The starting nanobody sat against a mostly helical surface of its target, a hemerythrin-like domain-containing protein from Alphaproteobacteria. All structures here were modeled, so every effect on binding should be read as a prediction and not a measurement.

Target sequence: MNAHAEILSSHEDKEDLYYAVHKGLRLANARMLIALGQLDPFNENALASTVRQLCDHIDMGMSHLTHENNEVHTVVDQRLPGAADHAGEDHDHHVEAFDELRLLASELVAAEHDRPLWLRRLYQRFALFVADDFQHMHEEETVIMPKIEACFSAAEITGIRERIVAGIAPEKMVLFSRAMLGAASRPERIDMVTGMKAGMPGDVFRGFMANVMGAPWSFGQWDELEAQLC

Starting nanobody: EVQLVESGGGLVQPGRSLTLSCAASGFTVTNNVMTWYRQAPGKQRELVAYILNGSITYADSVKGRFTISRDNAKNSIYLQMNSLRPEDTALYYCAAIRFGGRNGLPARLYWGQGTQVTVSS

Predicted complex (target, then binder):
Amino acid sequence: MNAHAEILSSHEDKEDLYYAVHKGLRLANARMLIALGQLDPFNENALASTVRQLCDHIDMGMSHLTHENNEVHTVVDQRLPGAADHAGEDHDHHVEAFDELRLLASELVAAEHDRPLWLRRLYQRFALFVADDFQHMHEEETVIMPKIEACFSAAEITGIRERIVAGIAPEKMVLFSRAMLGAASRPERIDMVTGMKAGMPGDVFRGFMANVMGAPWSFGQWDELEAQLC
Amino acid sequence: EVQLVESGGGLVQPGRSLTLSCAASGFTVTNNVMTWYRQAPGKQRELVAYILNGSITYADSVKGRFTISRDNAKNSIYLQMNSLRPEDTALYYCAAIRFGGRNGLPARLYWGQGTQVTVSS
Repeated sequence: MNAHAEILSSHEDKEDLYYAVHKGLRLANARMLIALGQLDPFNENALASTVRQLCDHIDMGMSHLTHENNEVHTVVDQRLPGAADHAGEDHDHHVEAFDELRLLASELVAAEHDRPLWLRRLYQRFALFVADDFQHMHEEETVIMPKIEACFSAAEITGIRERIVAGIAPEKMVLFSRAMLGAASRPERIDMVTGMKAGMPGDVFRGFMANVMGAPWSFGQWDELEAQLC
Repeated sequence: EVQLVESGGGLVQPGRSLTLSCAASGFTVTNNVMTWYRQAPGKQRELVAYILNGSITYADSVKGRFTISRDNAKNSIYLQMNSLRPEDTALYYCAAIRFGGRNGLPARLYWGQGTQVTVSS
């Protein structure tokens, strides 16, 4: 859902393919970085929980870049050959980064004596990935998206989004929704959640929201949102 | 073209078992929230079970007796109904919720035609 993130594009009735999901990914990157930095590697429960969060984060990142490669870059390259080349190269580097992060997390969990060393290595590698990912997302938003707006009709852009979301499994959608709703402004959240409520039977909607809601994004303002939607 | 086709309904005696099937075409069951609902005569449609995020939720009235499952290779879901009671008599519907309306959230709810289950002695 991207209604309020598309305020600038609404004069053309063209969706922004990146803005709302990238706000979510930026928040997720920041939260993951904070969690790794705060981790006590000798607290076994915290270690297991944080590594699980990282694995979910990597899964979300892989899903996102895969959908962009399959549904955005292919269509862009057909009409504007070469326009998505740099972003595609970034995605290749991100896949390598994800493999490295998984290996480092595995080493951290297995370590008996060197957990602080392995945690430092993991944190530093993740911080580098975050820096690269922020720069990468900026390029997609400020270079690729304007080319898409210039060369594709509103209906074609909507078609791209529809194909992307049709390929997202519910467990991945929970991850994306958590990130996107957590990063959204209040008007954006109301719009997104209202659309979800209208699109699901009530029992399923409540179950979906229960899976999405919770720490770390339960910050009081969610209580107001729920009241407006119930 | 999206379709959901339920089958396996029929007349059964109380205490017996029945398996309902729902075959999906035009989308994959793994990319949707797959759900069973039922509607008894004169009543509103009610949830029976759904699969979300690797977890299964059942209505209280069917917990322990009904089992929802998914076969990705056949692009189908099933409802195994054991220890059937007269109050389970209903038209049973398969439903799919596909994510991804404008703004990235669910836009489409698809219903099957339903299959009748009648439990009587």

Residues are numbered sequentially along each chain, not by an antibody scheme. The binder's Y50, L52, I97, F99 and L109 covered a hydrophobic patch around target M200, P201, V204 and F208, while its L105 lay against target M192 and M196. Among the polar contacts, the backbones of CDR3 residues G100 and G101 hydrogen-bonded to target R161, and binder R102 formed a salt bridge with target D13. This design was the first lead.

## Trial 1: G104P

G104P, in CDR3, scored below the starting design. The glycine had only grazed target M173, yet the variant could not be placed reliably on the target. Proline restricts the backbone, so it may have excluded a loop shape that glycine allowed.

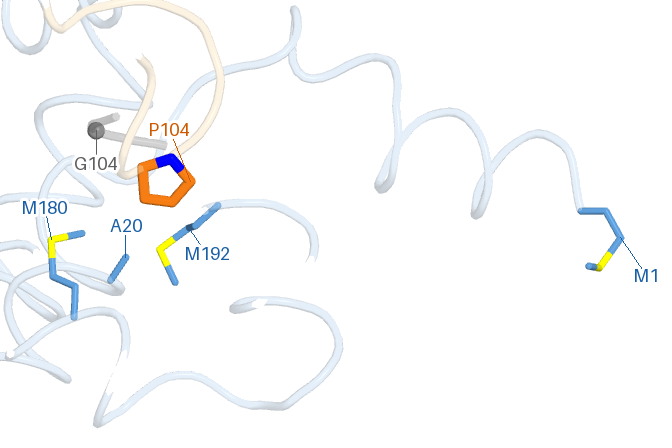
G104P, with the old residue in gray, the new one in orange and target A20, M180 and M192 in blue. Here and below, any dashes link polar atoms that lie close in one sampled model; some don't hold up in repeat predictions, and the text doesn't count them.

## Trial 2: G100D

G100D scored about level with the start and was not kept. The aspartate replaced a backbone hydrogen bond to target R161 with a salt bridge and also touched target V165. Binder G101 lost its own bond to that arginine, and other contacts shifted, so gains and losses may have canceled.

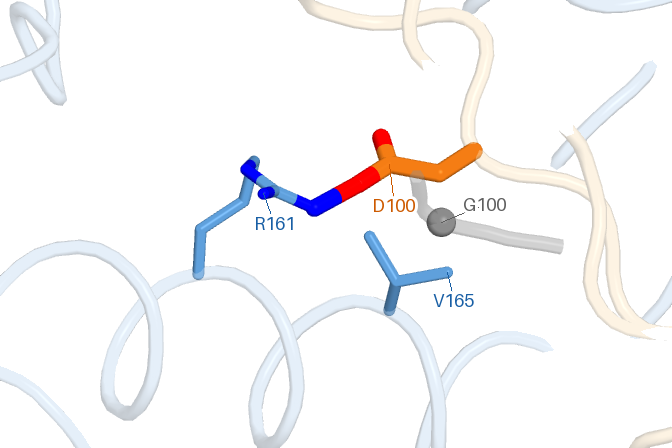
G100D beside target R161 and V165.

## Trial 3: N103M

N103M was computed to be neutral, leaving the lead unchanged. This CDR3 asparagine had been at the fringe of target M180 and M192, whereas methionine rested against E188 and M192. Binder R108 gained a salt bridge to target E162, but binder I97 lost target M200, which may have offset the added contacts.

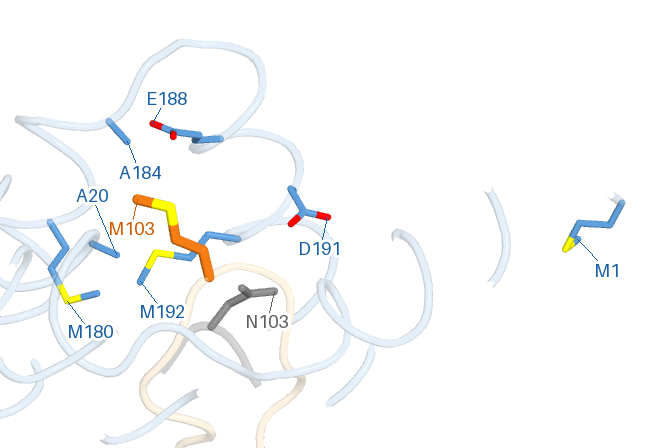
N103M among target residues including M180, E188 and M192.

## Trial 4: L52N+L109V

L52N+L109V was expected to reduce affinity sharply. In the start, L52 of CDR2 leaned on target F208 and L109 of CDR3 on target P201, while the variant had no dependable binding geometry. A polar amide is a poor replacement for leucine against a phenyl ring, and valine has less reach, but neither substitution was tested alone.

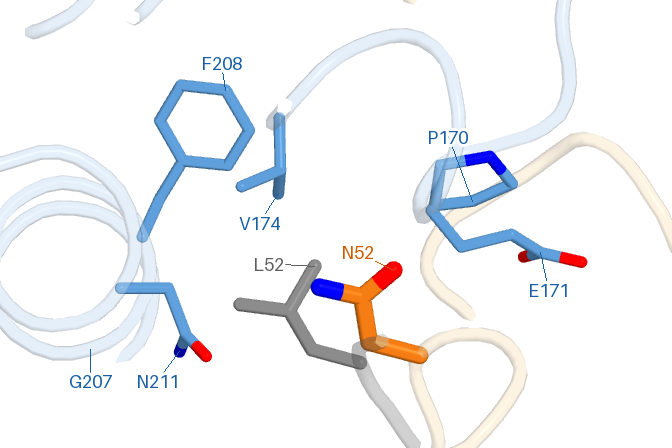
L52N near target F208 and N211, with the variant laid onto the earlier design's pose.

## Trial 5: Y50E+I97R+R108S

Y50E+I97R+R108S scored far below the start. Binder Y50 had covered target V204, and binder I97 had nestled against target M200, P201 and V204. Binder R108 had only skimmed target G199. No convincing pose emerged, plausibly because two charged side chains now faced a nonpolar patch, where shedding their water would be costly.

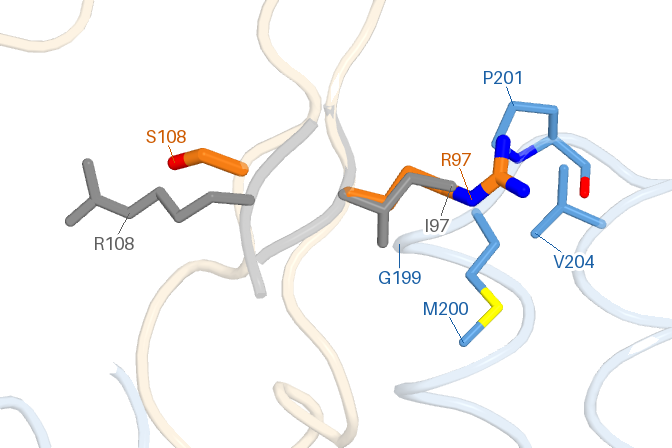
I97R and R108S near target G199, M200, P201 and V204, with the variant superimposed on the earlier pose.

## Trial 6: N31W+Y50A+G100L

N31W+Y50A+G100L was computed to be strongly unfavorable. Originally, N31 in CDR1 hydrogen-bonded to the backbone of target A166, while binder Y50 and G100 met target V204 and R161, respectively. The variant's placement was uncertain. Added bulk at two small residues, the loss of an aromatic ring, or both could have been responsible.

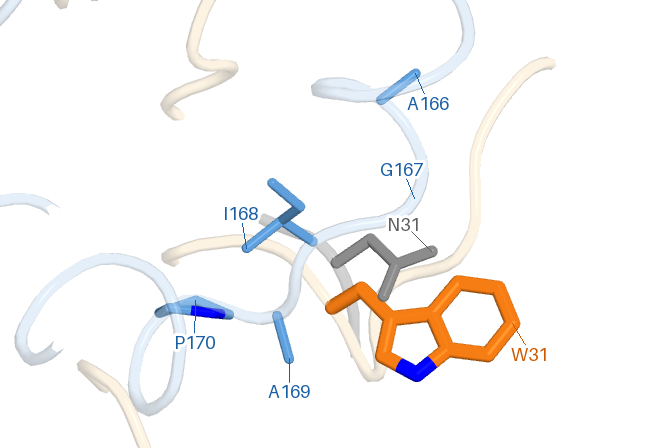
N31W near target A166 through P170, with the variant laid onto the earlier pose.

## Trial 7: I97S

I97S alone was expected to reduce affinity greatly. Serine is too small and polar to reproduce isoleucine's fit against target M200, P201 and V204, and the model gave no trustworthy complex. As a single substitution, it pointed to binder position 97 as a hydrophobic anchor, consistent with the result when arginine was there in trial 5.

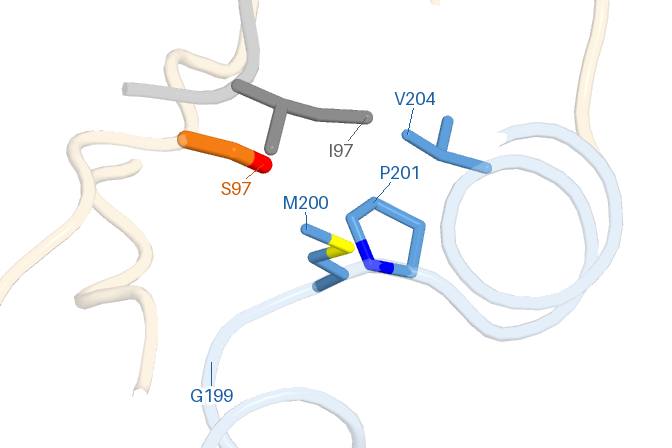
I97S with target G199, M200, P201 and V204.

## Trial 8: R98D+R102S

The CDR3 pair R98D+R102S scored far below the start, which remained the current lead. Binder R98 had hardly reached target A166, while binder R102 had paired with target D13 and lain against E15. The variant had no reliable pose. Losing the salt bridge or making the loop much more negative might have mattered, but the two substitutions could not be separated.

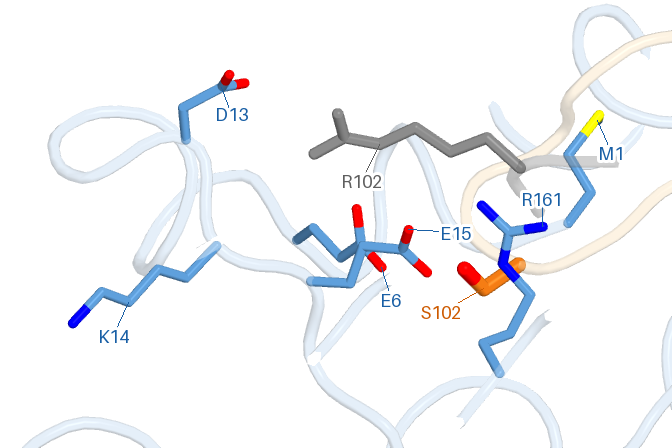
R102S near target D13, E15 and R161, with the variant overlaid on the earlier pose.

## Trial 9: T35V+R102Y

T35V+R102Y was expected to enhance affinity and became the current lead. Binder residue 102 gave up its salt bridge and settled as a tyrosine against a nonpolar cluster of target V21, I168, F176 and M180. In CDR1, valine brushed target V204 as lightly as threonine had, but offered it a methyl in place of a hydroxyl. Either change could have helped, and the larger shift in contacts did not establish which.

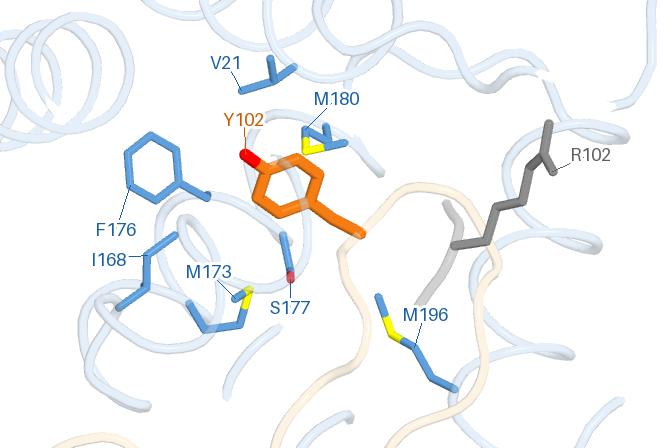
R102Y with target V21, I168, F176 and M180, the old binder laid onto the new pose.

## Trial 10: Y50F+Y102R+P106E

Y50F+Y102R+P106E scored above the current lead and replaced it. Binder F50 touched target D203 as well as V204. The restored arginine left the nonpolar cluster and made only glancing contact with target E15 and R161. Binder E106, like the proline before it, stayed at the margin near target G195.

Next door, binder L105 gained contacts with target S177, M180 and M192. Removing the proline may have freed CDR3 to seat that leucine better, although P106E was not tested alone.

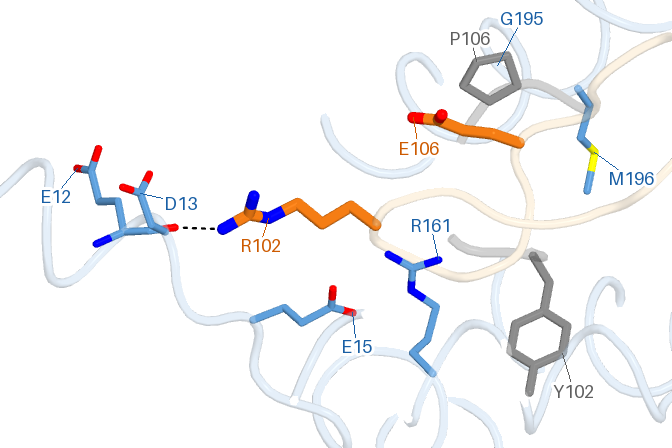
Y102R and P106E with target E15, R161, G195 and M196, the old binder superimposed on the new pose.

## Trial 11: N31H+R108L

N31H+R108L was computed to be unfavorable and was dropped. Histidine kept the hydrogen bond to the backbone of target A166 and the contact with G167, trading I168 for A169. Leucine, like the arginine it replaced, scarcely met the target. These small differences did not explain the decline.

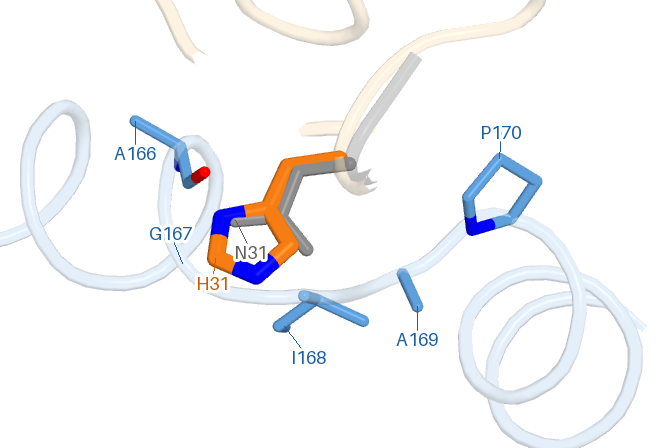
N31H alongside target A166 through P170.

## Trial 12: R102W

R102W was expected to leave affinity about unchanged and was not carried forward. Where arginine had made little contact, tryptophan spread over target V21, V165, I168, M173, F176 and M180. Among other shifts, binder N31 lost its bond to target A166 and binder I97 lost target M200. Filling this cluster seemed to bring no net benefit here, a further reason for caution in crediting the tyrosine in trial 9.

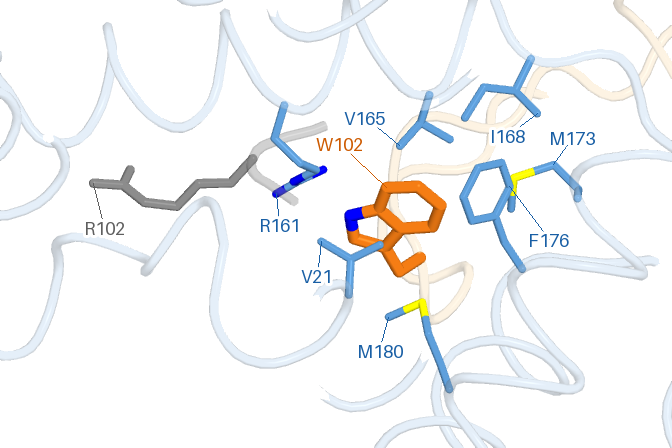
R102W with target V21, I168, M173, F176 and M180, the old binder laid onto the new pose.

## Trial 13: F50Y

Restoring the CDR2 tyrosine with F50Y was computed to be favorable, and this variant became the current lead. Both rings lay against target V204. Tyrosine lost the contact with target D203 and showed no new hydrogen bond, so the contacts did not account for the preference. The result suggested that trial 10 had improved despite Y50F.

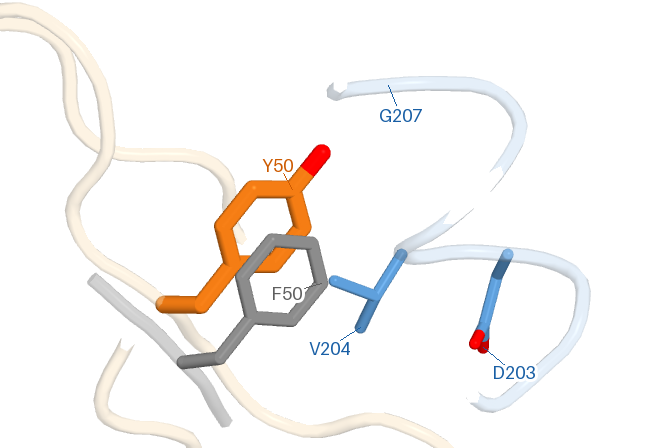
F50Y next to target D203, V204 and G207.

## Trial 14: L109T

L109T scored above the current lead and was kept. Threonine preserved leucine's contact with target P201 and added hydrogen bonds to the backbone of target G199, through both its side chain and its own backbone. Binder W111 also reached target P201 and binder L105 reached target L181, while binder G101 lost a bond to target E162. A short hydroxyl-bearing residue probably suited this spot because the target glycine left its backbone accessible.

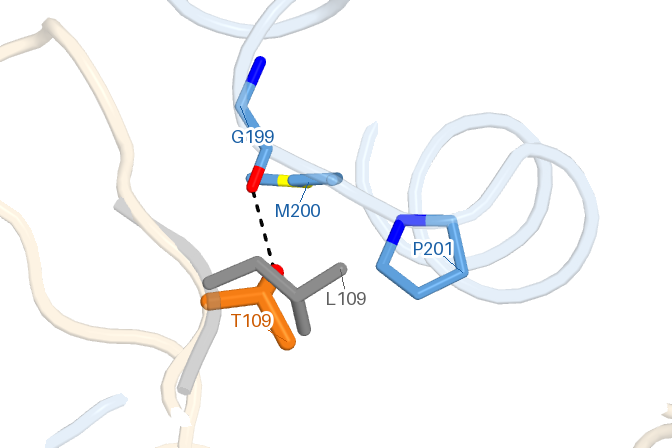
L109T against target G199, M200 and P201.

## Trial 15: L105P

L105P was expected to reduce affinity, so the leucine stayed. Proline still met target S177, M192 and M196 but no longer reached M180 or L181. Nearby, binder A107 lost its backbone hydrogen bond with target G195 and its contact with M196. Both the shorter reach and the constrained backbone may have contributed.

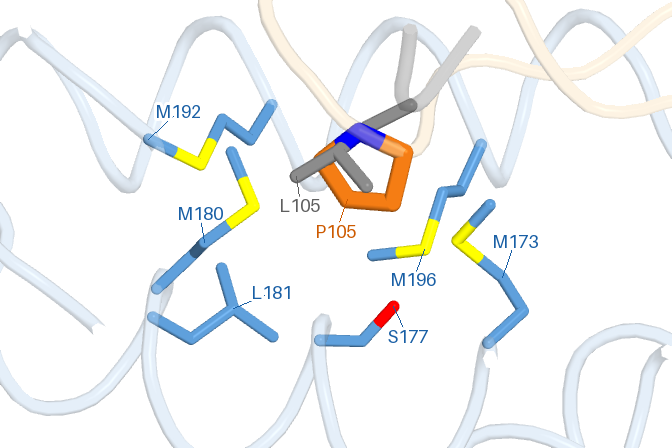
L105P among target S177, M180, L181, M192 and M196.

## The best design and what the target favors

The design from trial 14 ranked highest and scored far above the start, with a confidently predicted interface. It differed from the start by T35V+P106E+L109T, since positions 50 and 102 had returned to their original residues.

Final nanobody: EVQLVESGGGLVQPGRSLTLSCAASGFTVTNNVMVWYRQAPGKQRELVAYILNGSITYADSVKGRFTISRDNAKNSIYLQMNSLRPEDTALYYCAAIRFGGRNGLEARTYWGQGTQVTVSS

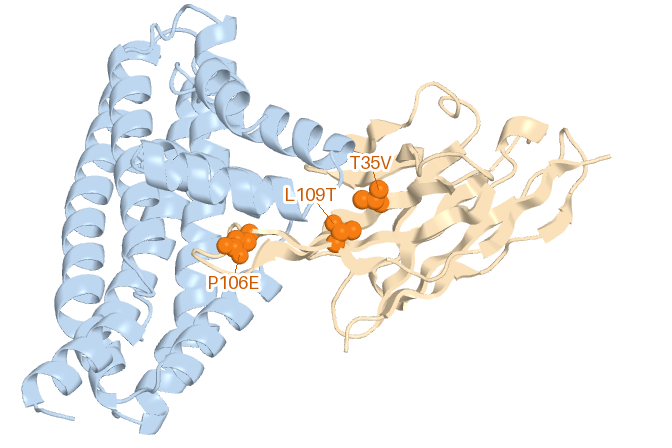
The whole final complex, with the target in pale blue, the binder in pale orange and the side chains that differ from the start as orange spheres.

The predictions favored hydrophobic cover over target M200, P201, V204 and F208. Binder I97 had the clearest support, and tyrosine was preferred to phenylalanine at position 50. The binder's V35, L52 and F99 also lined this patch, though their contributions were not isolated. Further along CDR3, the models favored a leucine at 105 reaching target M180, L181, M192 and M196, and a threonine at 109 bonding to the backbone of target G199.

Extra contacts from D100, M103 or W102 in the binder brought no predicted gain. The changes to avoid, by these predictions, were proline at binder position 104 or 105 and small polar or charged side chains facing the central hydrophobic patch, above all at position 97.